Mutating a minibinder against ribosomal protein uL11

The target is large ribosomal subunit protein uL11 from Thermobifida fusca.

Target sequence: MPPKKKLAAVVKVQLPAGQATPAPPVGTALGPHGVNIMEFCKQYNAATESQRGNIIPVEISIYEDRSFSFVTKTPPAPALILKAAGLEKGASTPSRSVAGSITRDQVREIAQTKLPDLNTTSLEAAEKIIAGTARSMGIEVK

Starting binder: PTYAELMVIHNDLRERSYRAKKRYGIGSRPFMRIFAIYDRIAMAAWRAYLREERERRRERRHR

Here is the predicted structure of the unmutated complex.
């Protein structure tokens, strides 16, 4: 049995995909533990490059030997839906009357991405969940 | 300064900051003073890393 690293801390942060830097919250969360924050930033940015435009929750495990590992969660469903519809921002804009649209193929893509995080094992059920979320945001599913 | 030069300073401050945390605690003045410097050096090193990667890309195109 290979030696297991002993966990010293778990740190949870939300970071823009592909854009981690040693600035807060990364530096302040990881720096006191003495881990190599430059290496974390490089690895996180490489792992999340394909997801640029999203804010990704990451759980960072810090070990007693001052090494780390991390797990990224899939972006929140609303964020994926906005990206698919071509809408980047909605937080500072009251757009209740704004209609966006996504296709059923895009709904399926999002559902496949979110399937590990959803409380279901069926892709069809996941698609219905994603479609429902989009409609609640005012986004039409074609 | 170069990324290599900044990383020497960075790694020293990382060790000193970690020892200060272990000895004095995370809220102590000795830790906080070292950590503030470490934070600034880490950002400087990161900026140098990105700058030098851009320079390497330009140099490869000119060969």
């Amino acid at each position: 049995m290979p030696p297991k690293k002993k966990l010293a801390a778990v740190v949870k942060v939300q970071l823009p995909a592909g854009q981690a830097t040693p600035a807060p919250p990364v530096g302040t969360a990881l720096g006191p533990h003495g881990v190599n924050i430059m290496e974390f930033c490089k690895q996180y940015n490489a792992a999340t490059e394909s997801q640029r435009g999203n804010i990704i929750p990451v759980e960072i495990s810090i070990y007693e030997d001052r090494s780390f590992s991390f797990v990224t969660k899939t972006p929140p469903a609303p964020a994926l839906i906005l990206k698919a519809a071509g809408l980047e921002k909605g937080a500072s804009t009251p757009s209740r009357s704004v209609a966006g649209s996504i296709t059923r193929d895009q709904v399926r893509e999002i559902a496949q991405t979110k399937l590990p995080d959803l409380n279901t094992t069926s892709l069809e059920a996941a698609e219905k969940i994603i479609a429902g979320t989009a409609r609640s945001m005012g986004i039409e599913v074609k | 300064p170069t990324y290599a030069e900044l990383m020497v300073i960075h790694n020293d401050l990382r060790e000193r900051s970690y020892r200060a945390k272990k000895r004095y605690g995370i809220g102590s003045r000795p830790f906080m003073r070292i950590f503030a410097i470490y934070d600034r050096i880490a950002m400087a090193a990161w900026r140098a890393y990105l700058r030098e990667e851009r320079e390497r890309r330009r140099e490869r195109r000119h060969r």

All structures and binding outcomes here are computed predictions, not measurements.

Step 1. R58G and R63Q remove two arginines from the binder's tail, in helix 2 and the loop after it. Neither has a lasting contact with the target. Predicted verdict: neutral for binding. Gly58 and Gln63 find no partner either, which probably explains the indifference. The starting design remains the current lead.

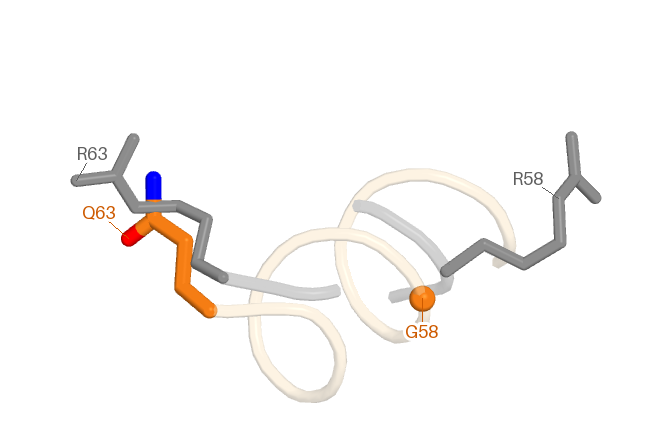
R58G and R63Q, with old side chains gray and new ones orange; target residues, otherwise blue, are too distant to be drawn. These views use one predicted model apiece and draw its polar contacts as dashes; only those that persist from model to model count as bonds in the text.

Step 2. Y18W enlarges a helix 1 ring lying against target His33 and Arg66, and Y49L replaces a helix 2 ring resting on target Lys42. What this variant does to predicted binding, relative to the current lead, is reduce it. Its placement on the target is uncertain, so contacts cannot explain the loss. Both mutations are dropped.

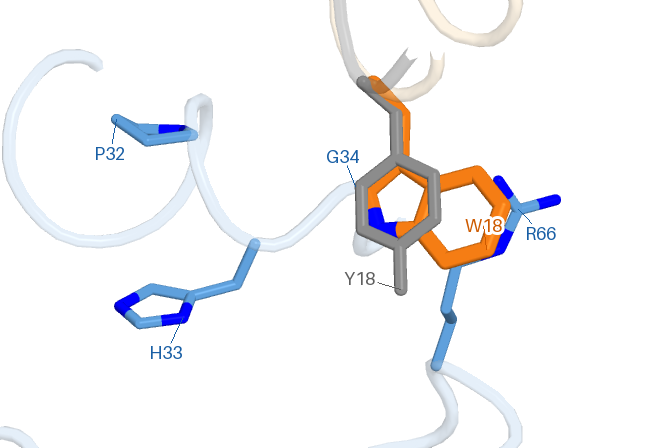
Y18W beside target Pro32, His33, Gly34 and Arg66.

Step 3. H10Y changes a helix 1 histidine that touches target Met38, while R61H changes a helix 2 residue outside the interface. When the pair is introduced, predicted binding improves greatly. Tyr10 keeps the Met38 contact and hydrogen bonds to the backbone of target Ile37. Binder Arg14 gains a hydrogen bond to the target's Gly34 backbone and a contact with Val35, and binder Ala45 meets Met38. Tyrosine's longer reach is the likely cause, though it is not tested alone. This variant becomes the current lead.

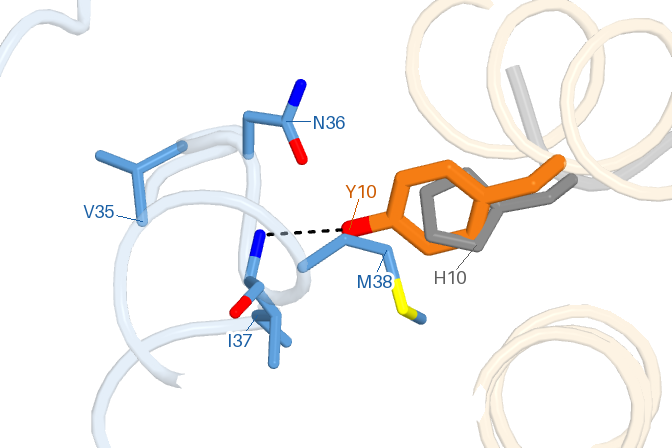
H10Y with target Val35, Asn36, Ile37 and Met38.

Step 4. Y38W and M43N alter helix 2, where Tyr38 leans on target Ile37 and Met43 covers target Pro22 and Ala23. They yield a binder predicted to grip far less firmly than the current lead. Trp38 touches target Gly31 as well as Ile37, but Asn43 only grazes its partners, and binder Ala45 leaves target Met38. A short polar amide probably covers this nonpolar loop poorly, although the bulkier ring may also shift the helix.

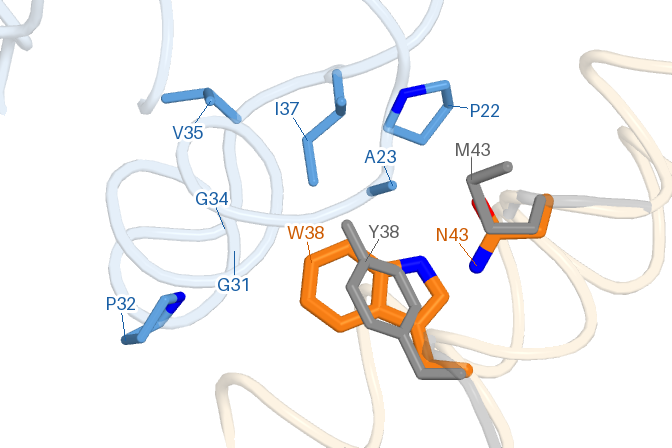
Y38W and M43N near target Pro22, Ala23, Gly31 and Ile37.

Step 5. R14E reverses the charge of a helix 1 arginine that lies along target Gly34, Val35 and Asn36, close to Arg66. F35L removes a helix 2 ring from target Gly31 and Pro32. Predicted affinity flag: sharply down. No reliable binding geometry emerges, so the cause stays open. Glutamate might seem a good neighbour for Arg66, but this pair shows no benefit from it.

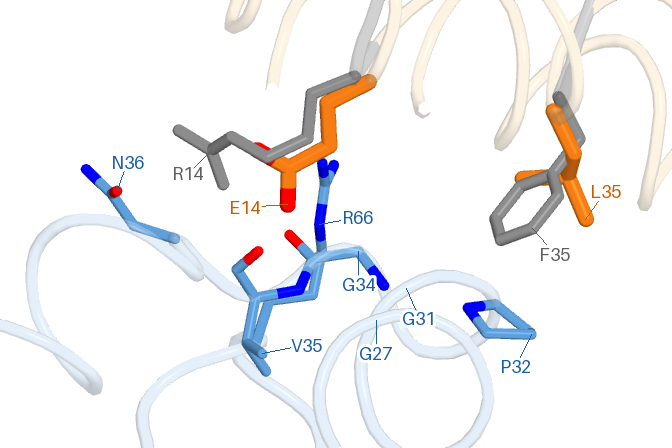
R14E and F35L laid onto the earlier design's pose, near target Gly31, Pro32, Gly34 and Arg66.

Step 6. Y10H reverts the tyrosine bonded to the target's Ile37 backbone. K21A truncates a helix 1 lysine that rests on target Pro32 and hydrogen bonds to its backbone. Predicted verdict: strongly destabilizing for binding. His10 retains only target Met38, and Ala21 hardly reaches Pro32, though binder Phe35 picks up target Thr28. Losing both backbone hydrogen bonds, along with the lysine's packing, plausibly accounts for the drop.

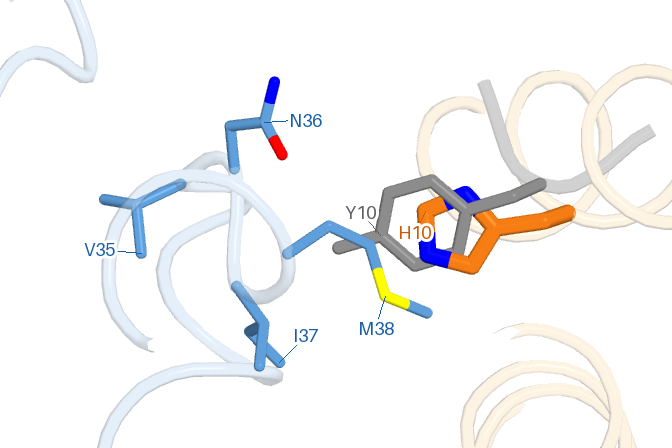
Y10H beside the target stretch from Val35 to Met38.

Step 7. Y18L and F35I put branched aliphatic side chains in place of two binder rings, Tyr18 on target His33 and Arg66, and Phe35 on target Gly31 and Pro32. What they do to modelled binding is reduce it severely. The variant cannot be placed with confidence, leaving its contacts unknown. Hydrophobic character alone seems insufficient at one or both positions.

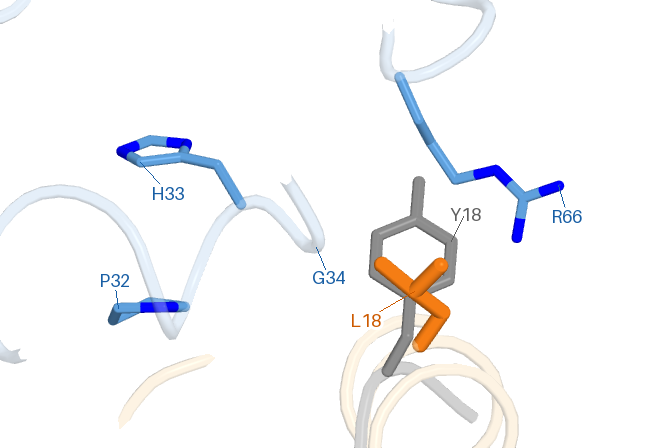
Y18L with target Pro32, His33, Gly34 and Arg66.

Step 8. Y3E replaces a helix 1 tyrosine hydrogen bonded to target Lys42, and D39M replaces a helix 2 aspartate that just brushes target Pro22. When both enter the current lead, predicted binding improves. Glu3 forms a salt bridge with Lys42, and Met39 settles against target Gly27. Charge pairing may help, as may a flexible nonpolar chain over the surface that glycine leaves exposed; their shares cannot be separated. Both mutations are carried forward in the new current lead.

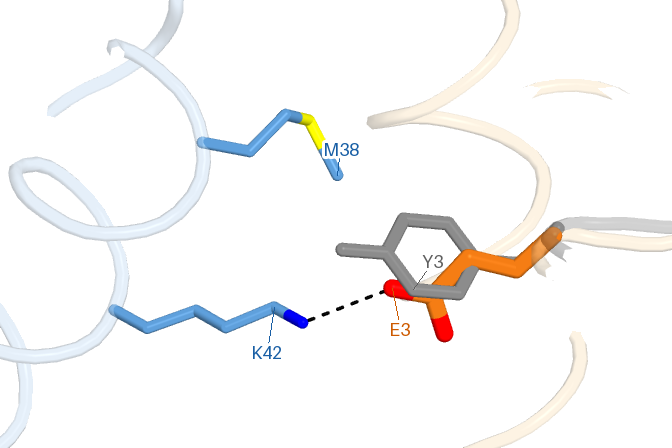
Y3E beside target Met38 and Lys42.

Step 9. K21L removes the binder amine bonded to the backbone of target Pro32, and M43E puts a charge where methionine covers target Pro22 and Ala23. The resulting binder is predicted to grip about as firmly as the current lead. Both new side chains keep the old packing, although the hydrogen bond goes and binder Ile26 and Phe31 leave Pro32. Enough side chain to reach the surface may matter more than polarity at these positions. Neither mutation is kept.

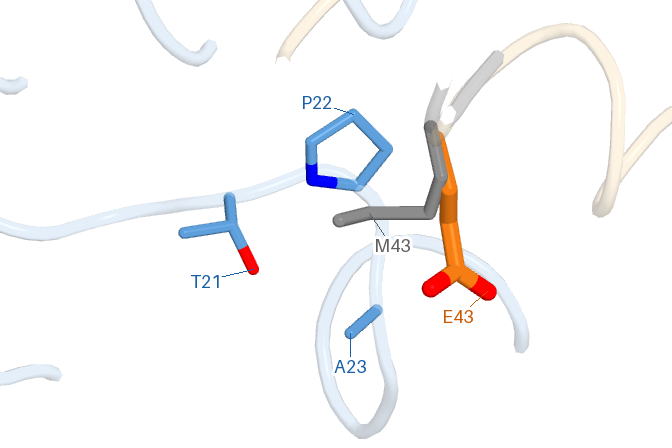
M43E against target Thr21, Pro22 and Ala23.

Step 10. R14K shortens the binder side chain spanning target Gly34 to Asn36, and F31G strips a helix 2 ring from target Pro32. Predicted affinity flag: down. Lys14 still touches Gly34 and sits near the like charge of target Arg66, but loses the backbone hydrogen bond and the wider packing. Binder Gly31 holds no contact. Positive charge alone may not substitute for arginine, and glycine could also loosen the helix.

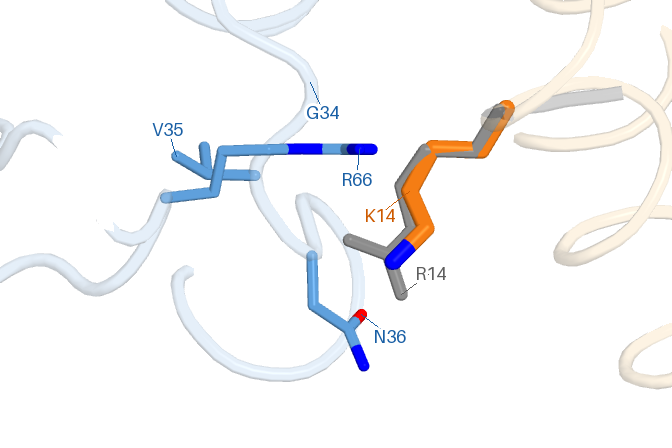
R14K with target Gly34, Val35, Asn36 and Arg66.

Step 11. M39F puts a ring where methionine meets target Gly27. W46Y shrinks a helix 2 tryptophan nestled among target Thr21, Pro22, Met38, Cys41 and Lys42. Predicted verdict: strongly destabilizing for binding. Phe39 adds Pro22, while Tyr46 loses Lys42 but hydrogen bonds to target Asn45 and the Ala20 backbone. These contacts do not readily explain so large a loss. Perhaps polar bonds cannot repay the indole's burial, or phenylalanine fits awkwardly.

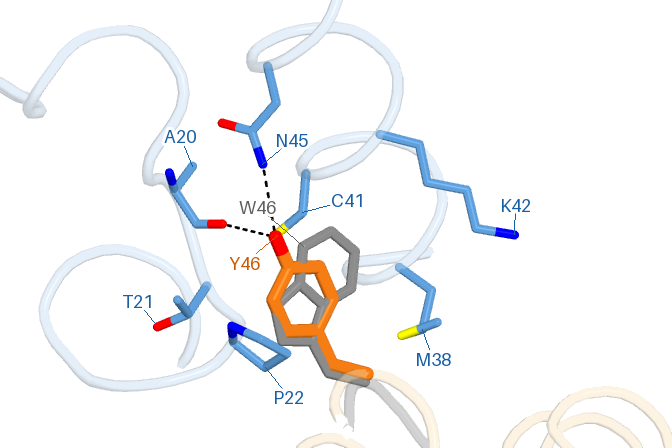
W46Y among target Ala20, Thr21, Pro22, Met38, Cys41, Lys42 and Asn45.

Step 12. R14Y and Y18N change adjacent turns of helix 1, where Arg14 follows target Gly34 to Asn36 and Tyr18 covers target His33, Gly34 and Arg66. Their effect on computed binding is to reduce it greatly. Tyr14 preserves the Gly34 hydrogen bond but misses Val35 and Asn36, and Asn18 makes only glancing contact. Binder Lys21 and Phe31 also lose their packing against target Pro32. The hydrogen bond apparently cannot make up for so much uncovered surface.

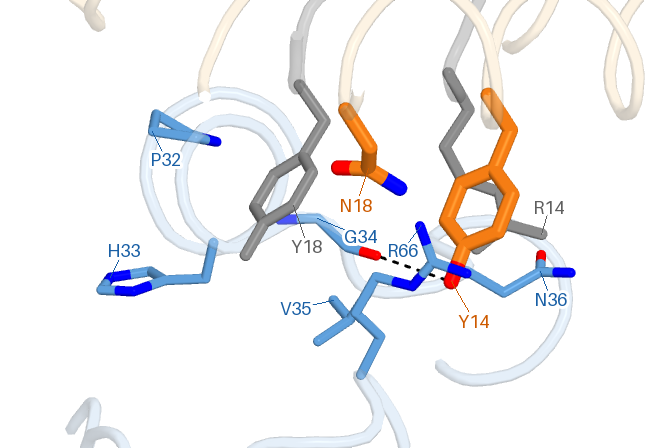
R14Y and Y18N beside target Pro32 through Asn36, and Arg66.

Step 13. Y10T shortens the binder residue that engages target Ile37 and Met38, and Y49E swaps the ring on target Lys42 for an acid. When they are introduced, predicted binding declines steeply. Thr10 no longer holds the target. Glu49 lies against Lys42 without a salt bridge, and binder Glu3 loses its own, while binder Met43 gains target Thr21. As in step 6, losing the reach of Tyr10 is a likely contributor.

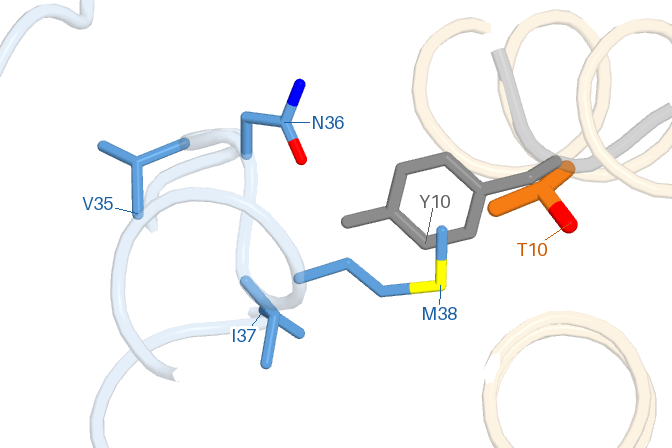
Y10T with target Val35, Asn36, Ile37 and Met38.

Step 14. Y18Q and M39Q place glutamines where the binder contacts target His33, Gly34 and Arg66, and target Gly27, respectively. They yield a binder expected to grip much less firmly than the current lead. Gln18 hydrogen bonds to the target's Pro32 backbone but gives up His33, and Gln39 merely skims Gly27 and Thr28. Binder Lys21 stops packing against Pro32, while binder Glu3 gains target Met38. Polar amides seem a poor trade for the lost packing.

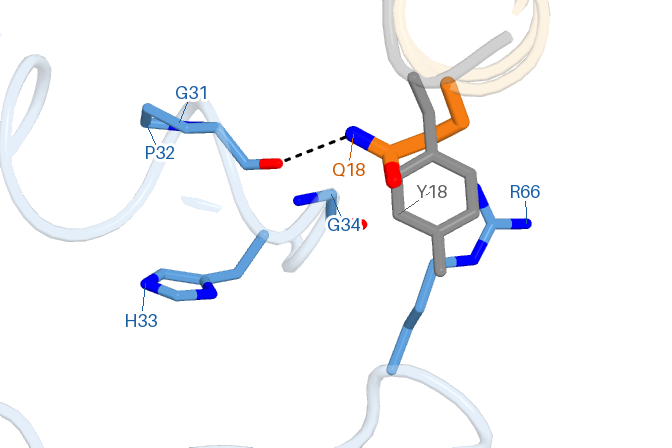
Y18Q near target Pro32, His33, Gly34 and Arg66.

Step 15. F31Y and F35H make two helix 2 rings more polar. Both lie on target Pro32, and Phe35 also covers target Gly31. Predicted affinity flag: flat. Tyr31 only brushes those residues, His35 grazes target Gly27, and binder Lys21 loses its backbone hydrogen bond. The thinner contacts do not explain the unchanged result, though keeping flat rings may help. The current lead stands.

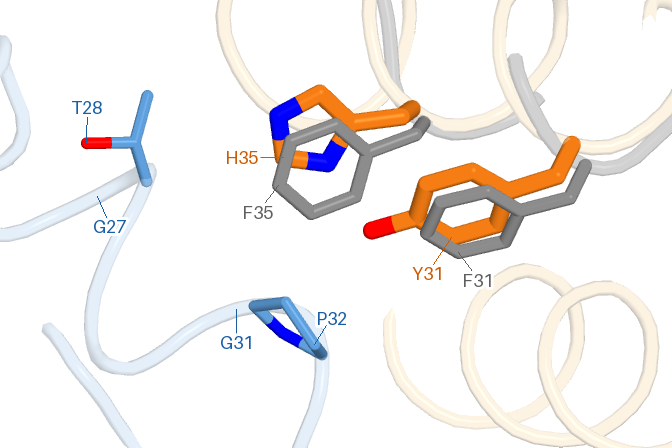
F35H and F31Y with target Gly27, Thr28, Gly31 and Pro32.

Step 16. E15Q and K21M neutralize two helix 1 residues, one salt bridged to target Arg66 and the other bonded to the backbone of target Pro32. Predicted verdict: neutral for binding. Gln15 hydrogen bonds to Arg66, and Met21 stays against Pro32. Together with step 9, this suggests that the lysine's hydrocarbon stem matters more than its amine. Neither mutation is carried forward.

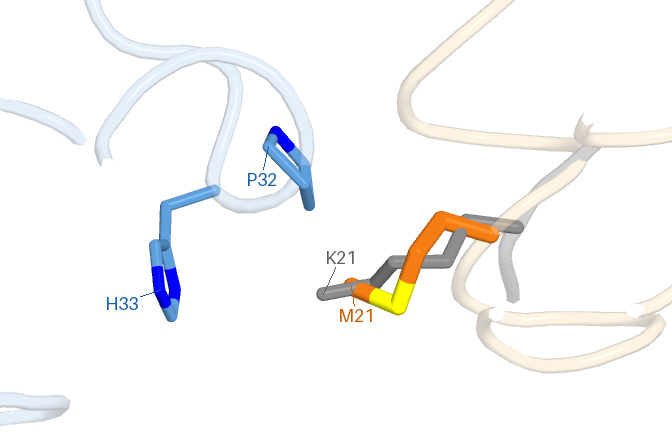
K21M beside target Pro32 and His33.

Step 17. Y18R replaces the binder ring over target His33, Gly34 and Arg66, and W46A removes the indole between the target's Thr21 and Pro22 loop and its Met38 to Lys42 helix. What this does to predicted binding is reduce it drastically. Arg18 touches only Arg66, a like charge, and Ala46 retains just Pro22 and Met38. Binder Phe31 also leaves target Pro32. Repulsion and an underfilled pocket may both contribute.

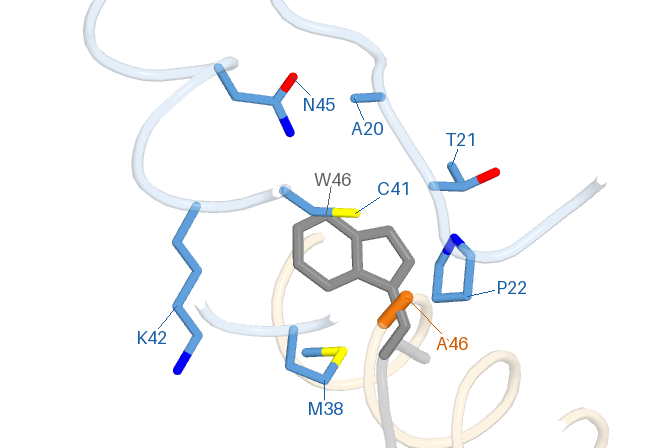
W46A among target Thr21, Pro22, Met38, Cys41 and Lys42.

Step 18. F35Y adds a hydroxyl to the binder ring on target Gly31 and Pro32, and M39V shortens the side chain on target Gly27. When both enter the current lead, modelled binding declines sharply. Tyr35 keeps its packing and bonds to the Gly27 backbone, but Val39 loses contact. Binder Lys21 and Phe31 no longer rest on Pro32, although binder Glu3 gains target Met38. Valine may be too short, or accommodating the hydroxyl may displace the neighbours.

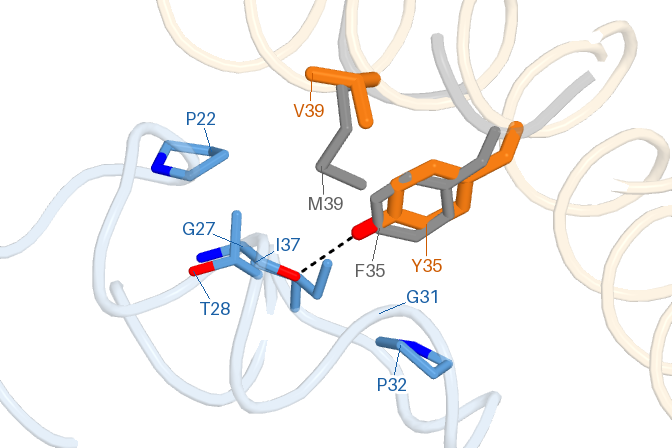
F35Y and M39V near target Pro22, Gly27, Gly31 and Pro32.

Step 19. R14S and Y18T put small hydroxyl side chains in place of the helix 1 pair covering target His33 to Asn36, and Arg66. They yield a binder predicted to grip far less firmly than the current lead. Ser14 and Thr18 scarcely reach the target. Binder Tyr10 trades its packing on target Met38 for a bond to the Val35 backbone, binder Tyr38 moves from target Ile37 to Gly31, and binder Lys21 loses its packing on target Pro32. The interface seems to rearrange around the missing bulk without replacing it.

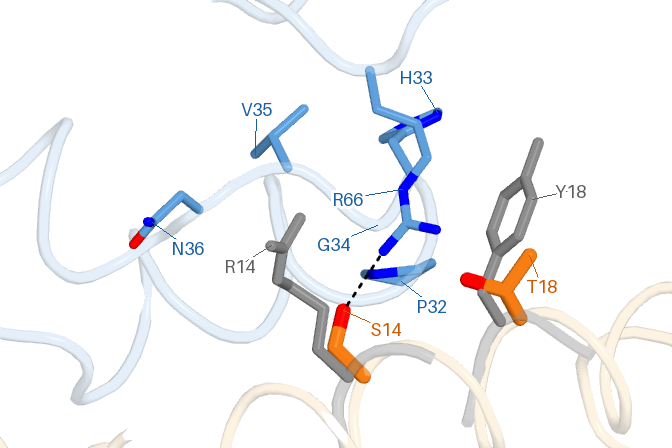
R14S and Y18T with target His33, Gly34, Val35, Asn36 and Arg66.

The best design overall is the one from step 8. It carries Y3E, H10Y, D39M and R61H, has a confidently modelled interface, and is predicted to bind far better than the start.

Final binder: PTEAELMVIYNDLRERSYRAKKRYGIGSRPFMRIFAIYMRIAMAAWRAYLREERERRRERHHR

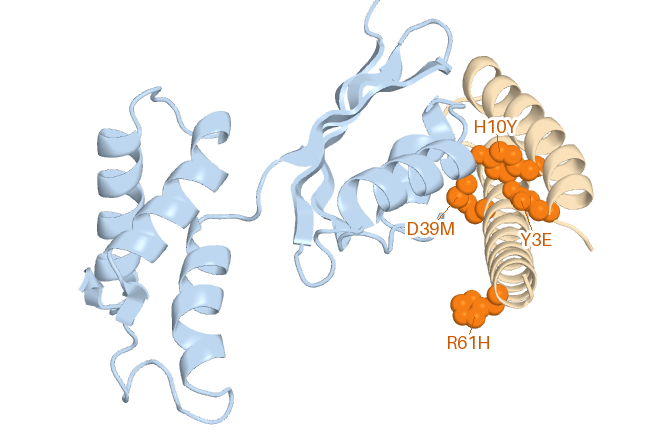
The whole final complex, with the target pale blue, the binder pale orange and side chains that differ from the start as orange spheres.

Against this target, the predictions favor large side chains that cover its glycines and prolines and reach its exposed backbone. Because mutations come in pairs, each position's role is an inference. On binder helix 1, the favored residues are tyrosine at 10 for target Ile37 and Met38, arginine at 14 along target Gly34 to Asn36, and tyrosine at 18 over target His33 and Arg66. On helix 2, they are tryptophan at 46 between target Pro22 and Met38, and methionine at 39 on target Gly27, the latter arriving together with binder Glu3 opposite target Lys42.

The binder's tail appears tolerant, as do position 15 to glutamine, 21 to leucine or methionine, and 43 to glutamate. Positions 31 and 35 accept tyrosine and histidine together, whereas variants with glycine at 31, or leucine, isoleucine or tyrosine at 35, fare worse. The predictions argue against shrinking binder positions 10, 14, 39 or 46, replacing Tyr18, combining Trp38 with Asn43, or giving up broad packing for an extra hydrogen bond.